Engineer: The target is a heavy-metal-associated domain-containing protein from Aeromonadales, possibly just one domain of it. The site is a mostly helical surface with an adjoining loop.

The target sequence is: MKVRCDISGLDCPHCAAKLEGLLQKEFAGANLNFAMGSLVLDVNGDGDEEEIVAAAQKIADGFEDGISIELRD

The starting binder, a nanobody, is: EVQLVESGGGLVQAGGSLRLSCAASGFTVRYTDMGWYRQAPGKQRVVVASIDPFGTTNYPDSVKGRFTISRDNAKNTVYLQMNSLKPEDTAVYYCAKRSGRTGLPTHWGQGTQVTVSS

Structure prediction before any mutation:
């Protein structure tokens, strides 16, 4: 299952790479595109996308203040 | 709201041990760069241990081998095990949440006093 998100509040590619690495430890996969402000999460099986986004937001909150992850329309 | 509450300080004789605890709320310790700092009277606050979300720890030479930072993610708590304590370890010890971007502290606890007598 892929969950597609918008991500904002990152201020450099190195910070984005660090956060991507944290997300990759907790999800089956994560791809963060800093230039596009996009995040794609791979999750095993099916699940509630809003709960998956909330889990990613908790990881981002631990990493740094001011990061927002939103489910893409 | 981010809160950090240290405990476990006290008076101990040289050569003794103490374990400090830092109960965290308002964020998840598992995903957070965390540090222990100390401040002796008239001195600057300095780092004595850090742990990042990947489990990587760092210590200055003055405490390396004697101090160990650890965490219990289920309790959202960070620990500092201090062994072979010396009078020069006497200080107020602080737990800190650190920026993942810079590694610099962004939030502090109120501190716990550690006094090591000879």
């Amino acid at each position: 299952m892929k969950v597609r998100c918008d991500i904002s509040g990152l201020d450099c590619p190195h910070c984005a790479a660090k956060l991507e690495g944290l997300l990759q430890k907790e999800f089956a996969g994560a791809n963060l595109n800093f230039a596009m402000g996009s995040l794609v999460l791979d999750v095993n099986g099916d699940g509630d996308e809003e709960e998956i986004v909330a889990a990613a937001q908790k990881i981002a909150d631990g990493f740094e203040d001011g990061i927002s992850i939103e489910l893409r329309d | 709201e981010v809160q950090l509450v240290e405990s476990g300080g006290g008076l101990v004789q040289a050569g003794g041990s103490l374990r400090l605890s830092c109960a965290a709320s308002g964020f998840t310790v598992r995903y957070t760069d965390m540090g222990w700092y100390r401040q002796a009277p008239g001195k600057q606050r300095v780092v004595v241990a850090s742990i990042d979300p990947f489990g990587t720890t760092n210590y200055p030479d003055s405490v390396k081998g004697r101090f160990t930072i650890s965490r219990d993610n289920a309790k959202n708590t960070v620990y500092l095990q201090m062994n072979s304590l010396k009078p020069e370890d006497t200080a107020v010890y602080y737990c800190a949440k650190r920026s993942g971007r810079t590694g610099l502290p962004t939030h502090w606890g109120q501190g716990t006093q550690v006094t090591v007598s000879s």

Numbering runs sequentially along each chain, with no antibody scheme. How do the two meet?

Analyst: Every structure and binding change here is computed, not measured. The binder's three binding loops, CDR1 to CDR3, face the target's helical stretches from C15 to E26 and from K58 to F63, along with its loop residues E64 and D65.

Engineer: The starting design is our first running best. True or false: the R101K variant would outperform it in binding the target.

Analyst: False, the two are predicted to tie. In CDR3, arginine forms salt bridges with target D11 and E64 and rests against C15. Lysine touches the same residues but loses the E64 bridge, while binder G100 gains a backbone hydrogen bond to target E64. These changes may offset each other. R101 stays.

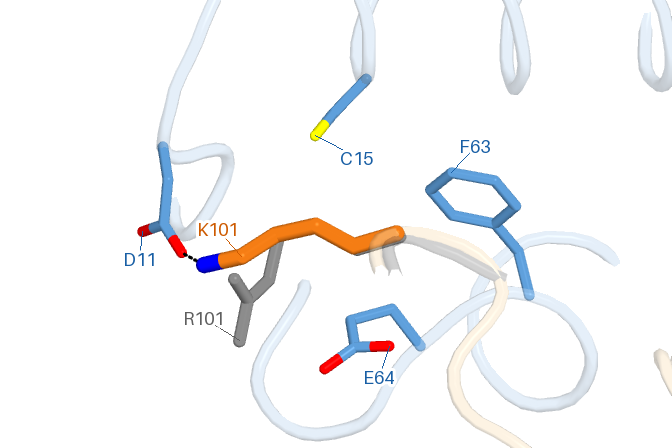
R101K near target D11, C15, F63 and E64, with the old side chain gray, the new one orange and target residues blue. In every panel, a dashed line is a polar contact in that particular model; the description keeps to bonds found in a majority of the models.

Engineer: Good or bad for binding: G100I?

Analyst: Bad, by prediction. This CDR3 glycine hydrogen-bonds through its backbone to target K18 and the backbone of F63. The isoleucine variant cannot be placed reliably, so crowding by the branched side chain is only an inference. G100 stays.

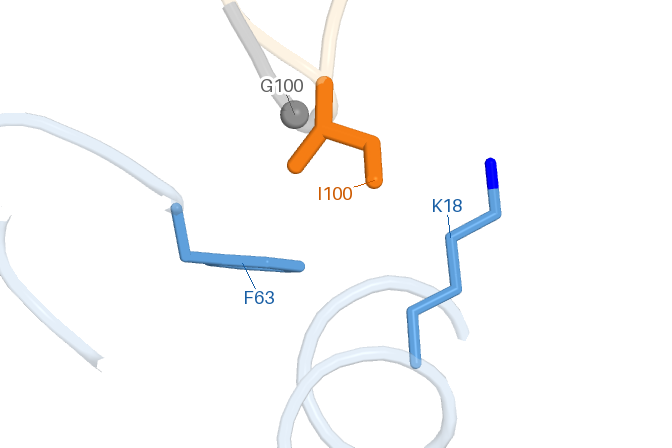
G100I beside target K18 and F63.

Engineer: Does the binder bind the target better with R101Y?

Analyst: No, predicted binding is worse, so the swap is dropped. No dependable structure emerges, but a neutral ring cannot reproduce arginine's salt bridges to target D11 and E64, and its rigid bulk may fit poorly.

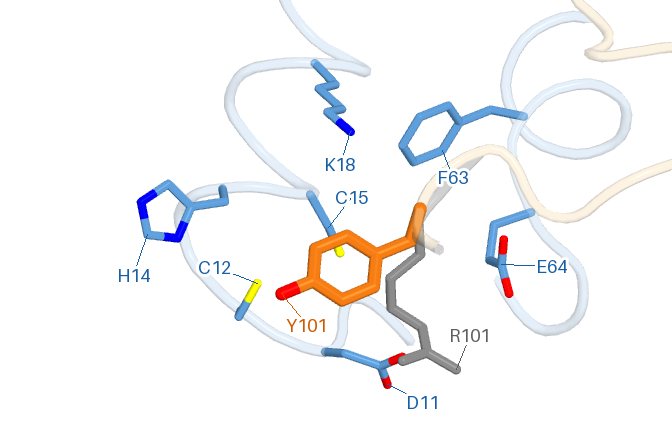
R101Y amid target residues including D11, C15, F63 and E64.

Engineer: Does Y31D disrupt the binder's association with the target?

Analyst: Yes, association is predicted to suffer. In CDR1, Y31 lies against target E26 and I59. Where aspartate would sit is uncertain, but it removes the ring's broad packing surface and could bring a negative charge near E26. Y31 stays.

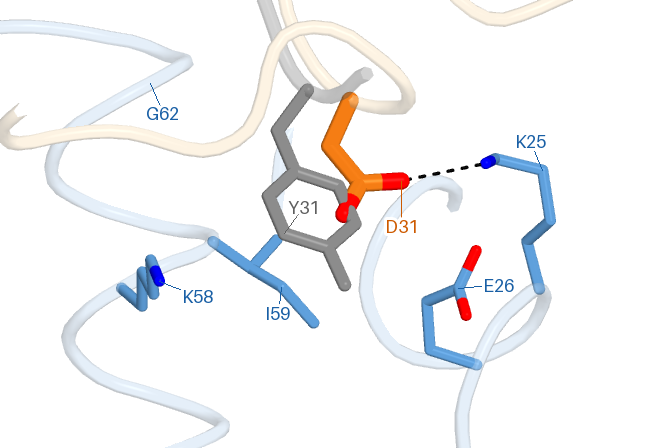
Y31D with target K25, E26, K58, I59 and G62.

Engineer: Will G100W let the binder engage the target more strongly?

Analyst: No, less strongly in the model, so glycine remains. The variant has no trustworthy arrangement to inspect. As with isoleucine, added bulk probably hinders the backbone's close approach to target K18 and F63.

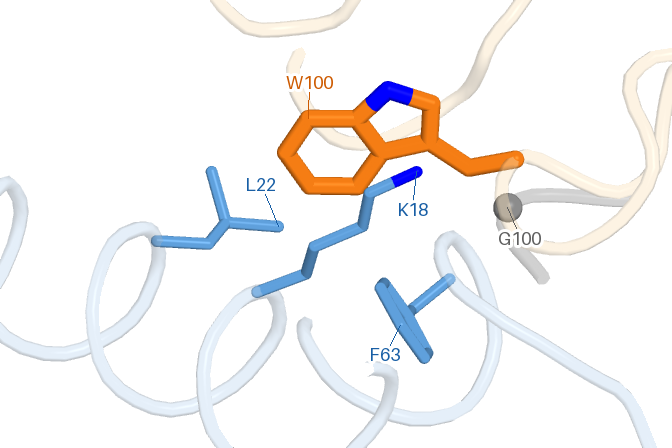
G100W near target K18, L22 and F63.

Engineer: True or false: the Y31I variant would bind better than the running best.

Analyst: False, it is expected to underperform, and its placement is unresolved. Isoleucine is hydrophobic, yet it too falls short of tyrosine. That suggests the ring's reach and flat shape matter against target E26 and I59. Tyrosine is kept.

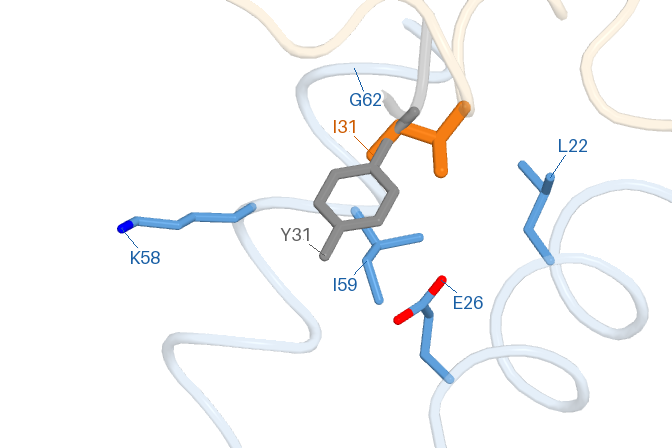
Y31I with target L22, E26, K58, I59 and G62.

Engineer: Is T57I good or bad for binding?

Analyst: Good, according to the prediction, and it joins the running best. Neither threonine nor isoleucine at this CDR2 position keeps a lasting contact with the target, so the contacts don't explain the gain.

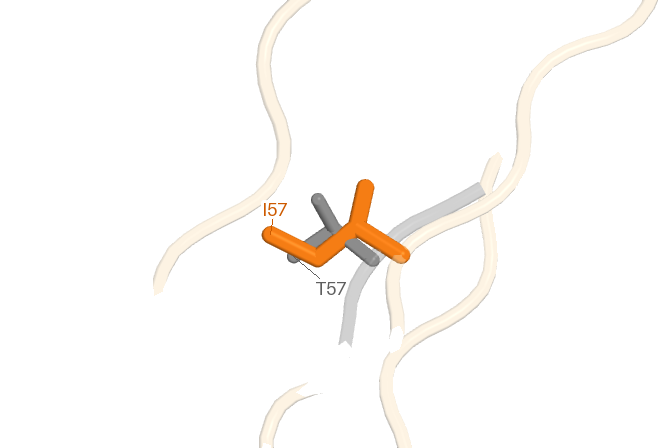
T57I, with no target residue close enough to draw.

Engineer: Does the binder bind better with R98V?

Analyst: No, modelled binding is worse, and R98 stays. Neither side chain at this CDR3 position consistently touches the target. Arginine might support the loop's shape, but the contacts offer no explanation.

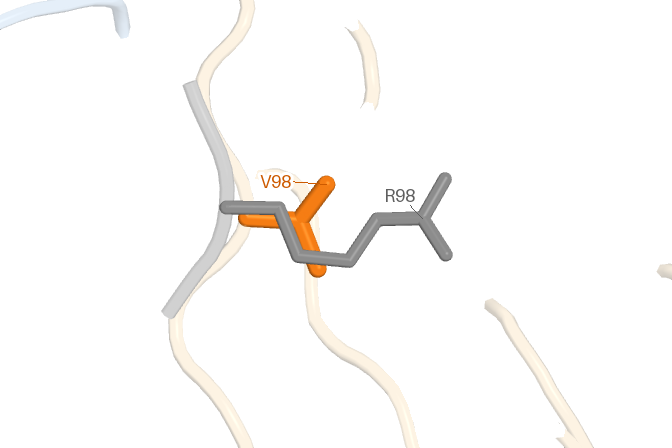
R98V, with no target residue in drawing range.

Engineer: Does P53L disrupt association with the target?

Analyst: Yes, the predicted disruption is severe. In CDR2, P53 nestles against target L22, and the leucine variant finds no reliable fit in this round. Proline's ring restricts the backbone, so it may hold the loop in a shape suited to this helix. Proline remains.

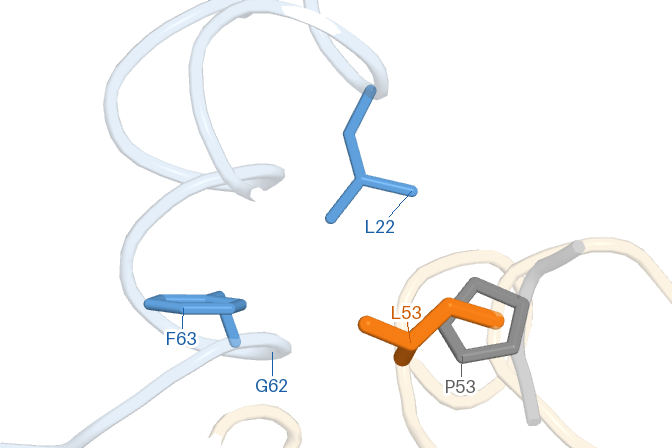
P53L near target L22, G62 and F63.

Engineer: Will R101S let the binder engage the target more strongly?

Analyst: Yes, far more strongly by prediction. Serine gives up the salt bridges to target D11 and E64, but still touches C15 and hydrogen-bonds to E64. Since lysine ties with arginine and tyrosine does worse, I infer that a small polar group suits this spot best, and that charge only partly repays the cost of a long side chain. The running best now carries T57I and R101S.

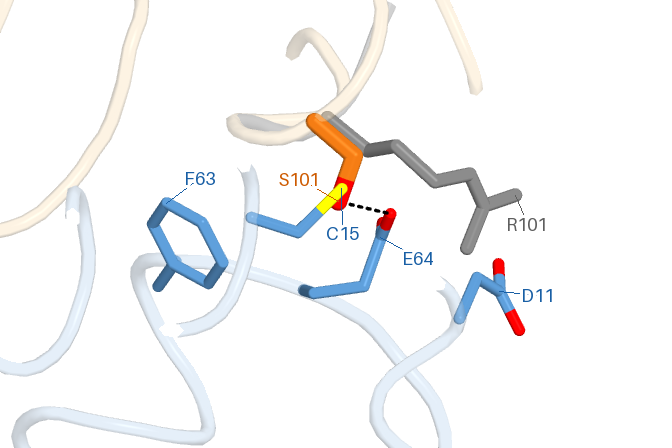
R101S beside target D11, C15, F63 and E64.

Engineer: True or false: the G100A variant would outperform the running best.

Analyst: False, its modelled binding is far weaker. Alanine keeps glycine's backbone hydrogen bond to target F63, leans on that residue and adds a backbone bond to target E64. Binder Y31 gains contacts with target L22 and F63, while binder S101 gains a backbone bond to target E64 but leaves C15. Those contacts hardly explain so large a drop. With isoleucine and tryptophan also losing, the loop may need glycine's small size or backbone freedom. G100 stays.

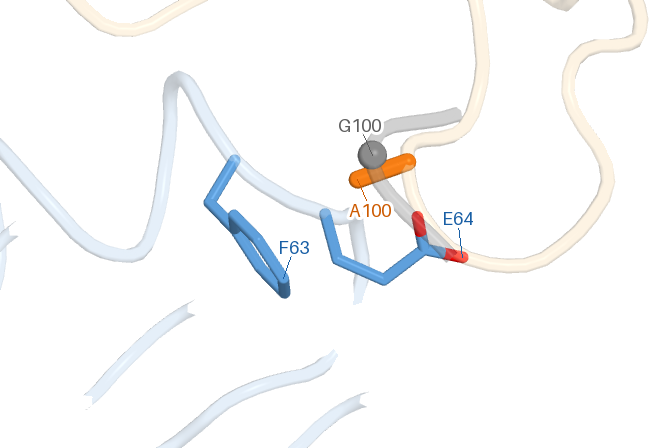
G100A next to target F63 and E64.

Engineer: Good or bad for binding: T102S?

Analyst: Neither, as predicted binding is about the same. The swap removes a methyl group and keeps the hydroxyl, at a CDR3 position where neither residue steadily meets the target. The running best keeps T102.

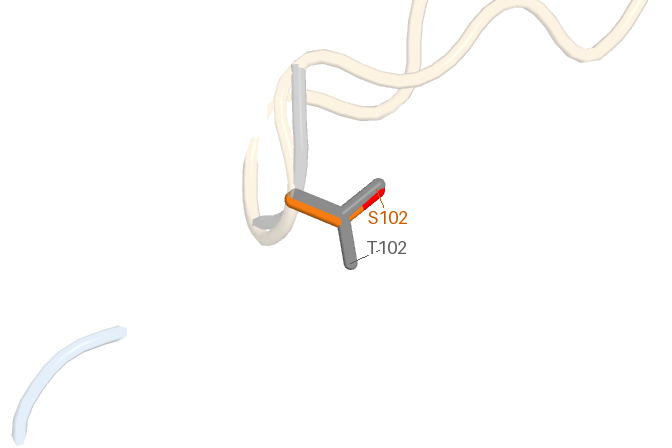
T102S, with no target residue near enough to show.

Engineer: Does the binder bind the target better with P53T?

Analyst: No, it is expected to bind far worse. In this round, proline and threonine both touch target L22 and make a backbone hydrogen bond to K25. The difference appears next door, where binder F54 loses its packing against target G21 and L22. This suggests that proline's stiff backbone helps position the neighbouring ring on the helix. P53 is kept.

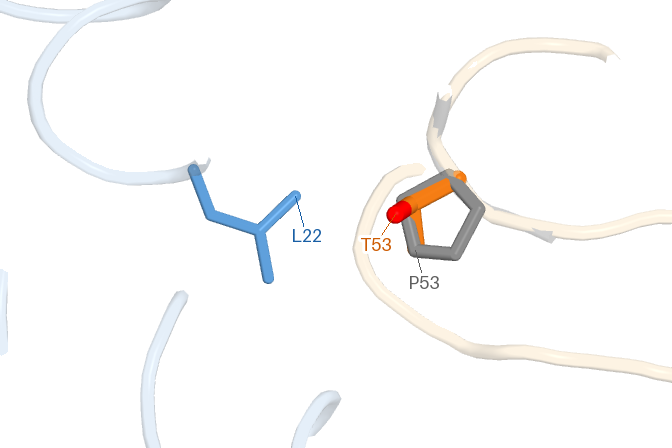
P53T beside target L22.

Engineer: Does T106K disrupt the binder's association with the target?

Analyst: No, it is predicted to promote association. In CDR3, threonine only grazes target D65, and lysine has no persistent contact of its own. However, binder K97 gains a hydrogen bond to the backbone of target D61, and binder H107 gains one to target D65. The benefit may be indirect, perhaps helped by positive charge near this acidic patch. T106K joins the running best.

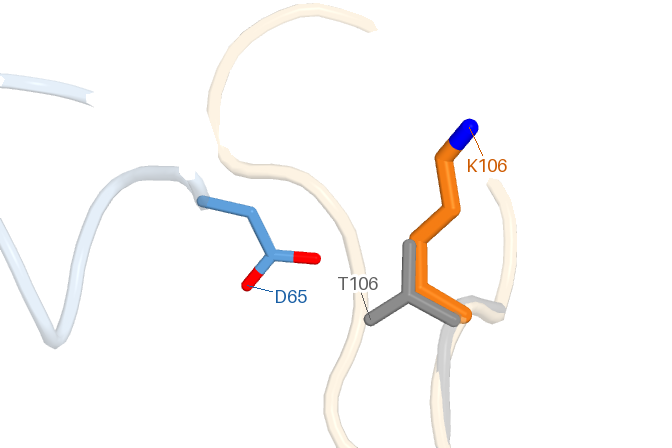
T106K near target D65.

Engineer: On this running best, will P53L let the binder engage more strongly?

Analyst: No, computed engagement is far weaker again. In this round leucine can be placed, and it touches target F63 instead of proline's partner, L22. A hydrophobic contact elsewhere apparently cannot replace proline's fit, so P53 stays.

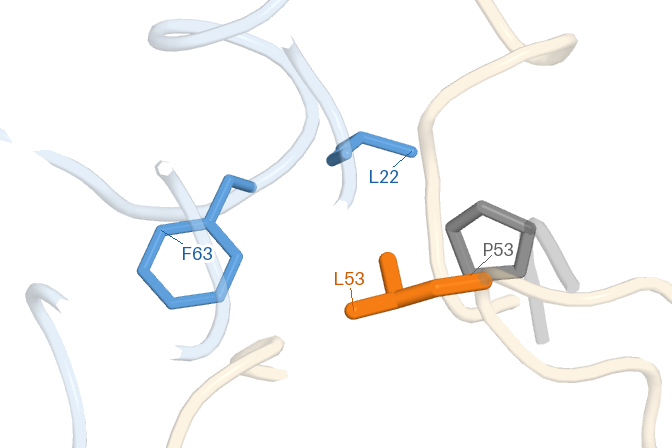
P53L with target L22 and F63.

Engineer: True or false: the S101I variant would outperform the running best in binding.

Analyst: False, it is predicted to underperform. Both residues touch target C15 and hydrogen-bond through their backbone to K18. Isoleucine also presses against target F63 and E64, but it has no hydroxyl and loses serine's hydrogen bond to E64. The extra packing seems a poor trade, which again points to a small polar side chain here. S101 remains.

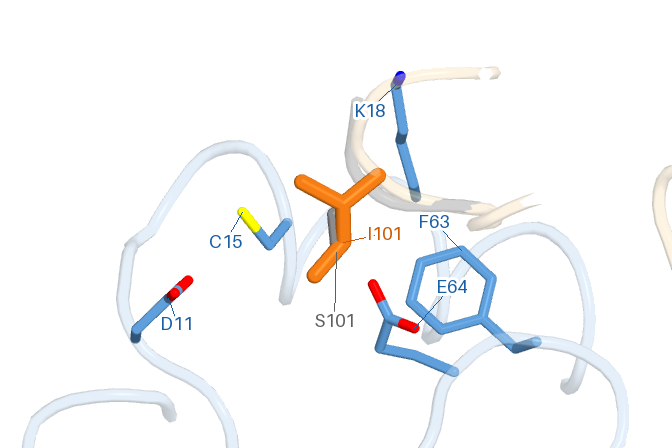
S101I among target D11, C15, K18, F63 and E64.

Engineer: Is K97G good or bad for binding?

Analyst: Very bad, by prediction. This CDR3 lysine forms a salt bridge with target D65, hydrogen-bonds to the backbone of D61 and lies along G62. The glycine variant yields no dependable structure, but without a side chain it presumably gives up that whole anchor, and it may loosen the loop too. K97 stays.

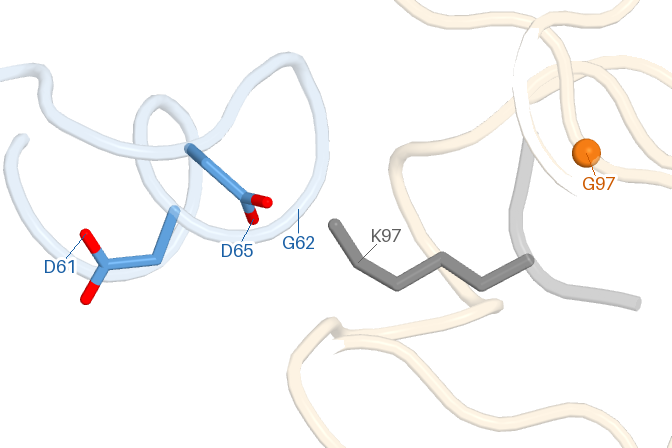
K97G near target D61, G62 and D65.

Engineer: Which design is the best overall?

Analyst: The one carrying T57I, R101S and T106K. It is predicted to bind far better than the starting design, and its interface is modelled with confidence.

Its sequence is: EVQLVESGGGLVQAGGSLRLSCAASGFTVRYTDMGWYRQAPGKQRVVVASIDPFGTINYPDSVKGRFTISRDNAKNTVYLQMNSLKPEDTAVYYCAKRSGSTGLPKHWGQGTQVTVSS

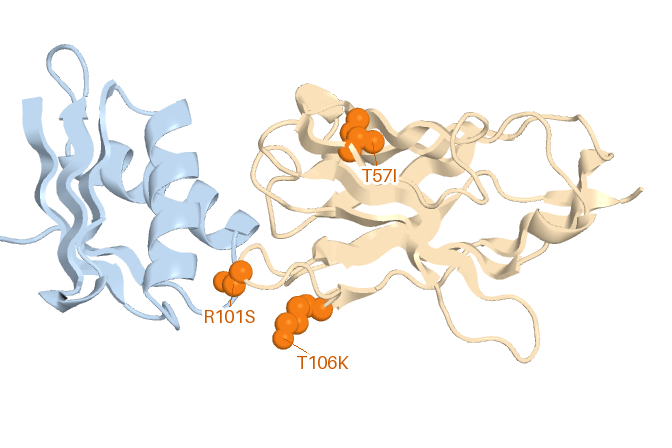
The whole final complex, with the target pale blue, the binder pale orange and the side chains changed by T57I, R101S and T106K as orange spheres.

Engineer: What does this target want from a binder?

Analyst: Against the helices, the predictions favor aromatic packing from well-shaped loops. Binder Y31 covers target L22, E26, K58 and I59, while binder P53 meets L22 and seems to hold binder F54 against target G21, L22 and K25. Around them, binder R30 pairs with target E26, binder T28 touches target K58, and binder T32 bonds to the backbone of target G62, though no swap tests these three or F54.

In CDR3, the predictions favor lysine at 97 to reach target D65, glycine at 100 against the backbone of target F63, and a small polar serine at 101, which joins binder S99 in hydrogen-bonding to target E64. They also favor binder I57, R98 and K106, although none has a steady target contact.

The changes to avoid, by these predictions, are replacing proline at 53, adding a side chain at 100, stripping the lysine from 97, trading the ring at 31 for aspartate or isoleucine, and placing a bulky, hydrophobic residue at 101.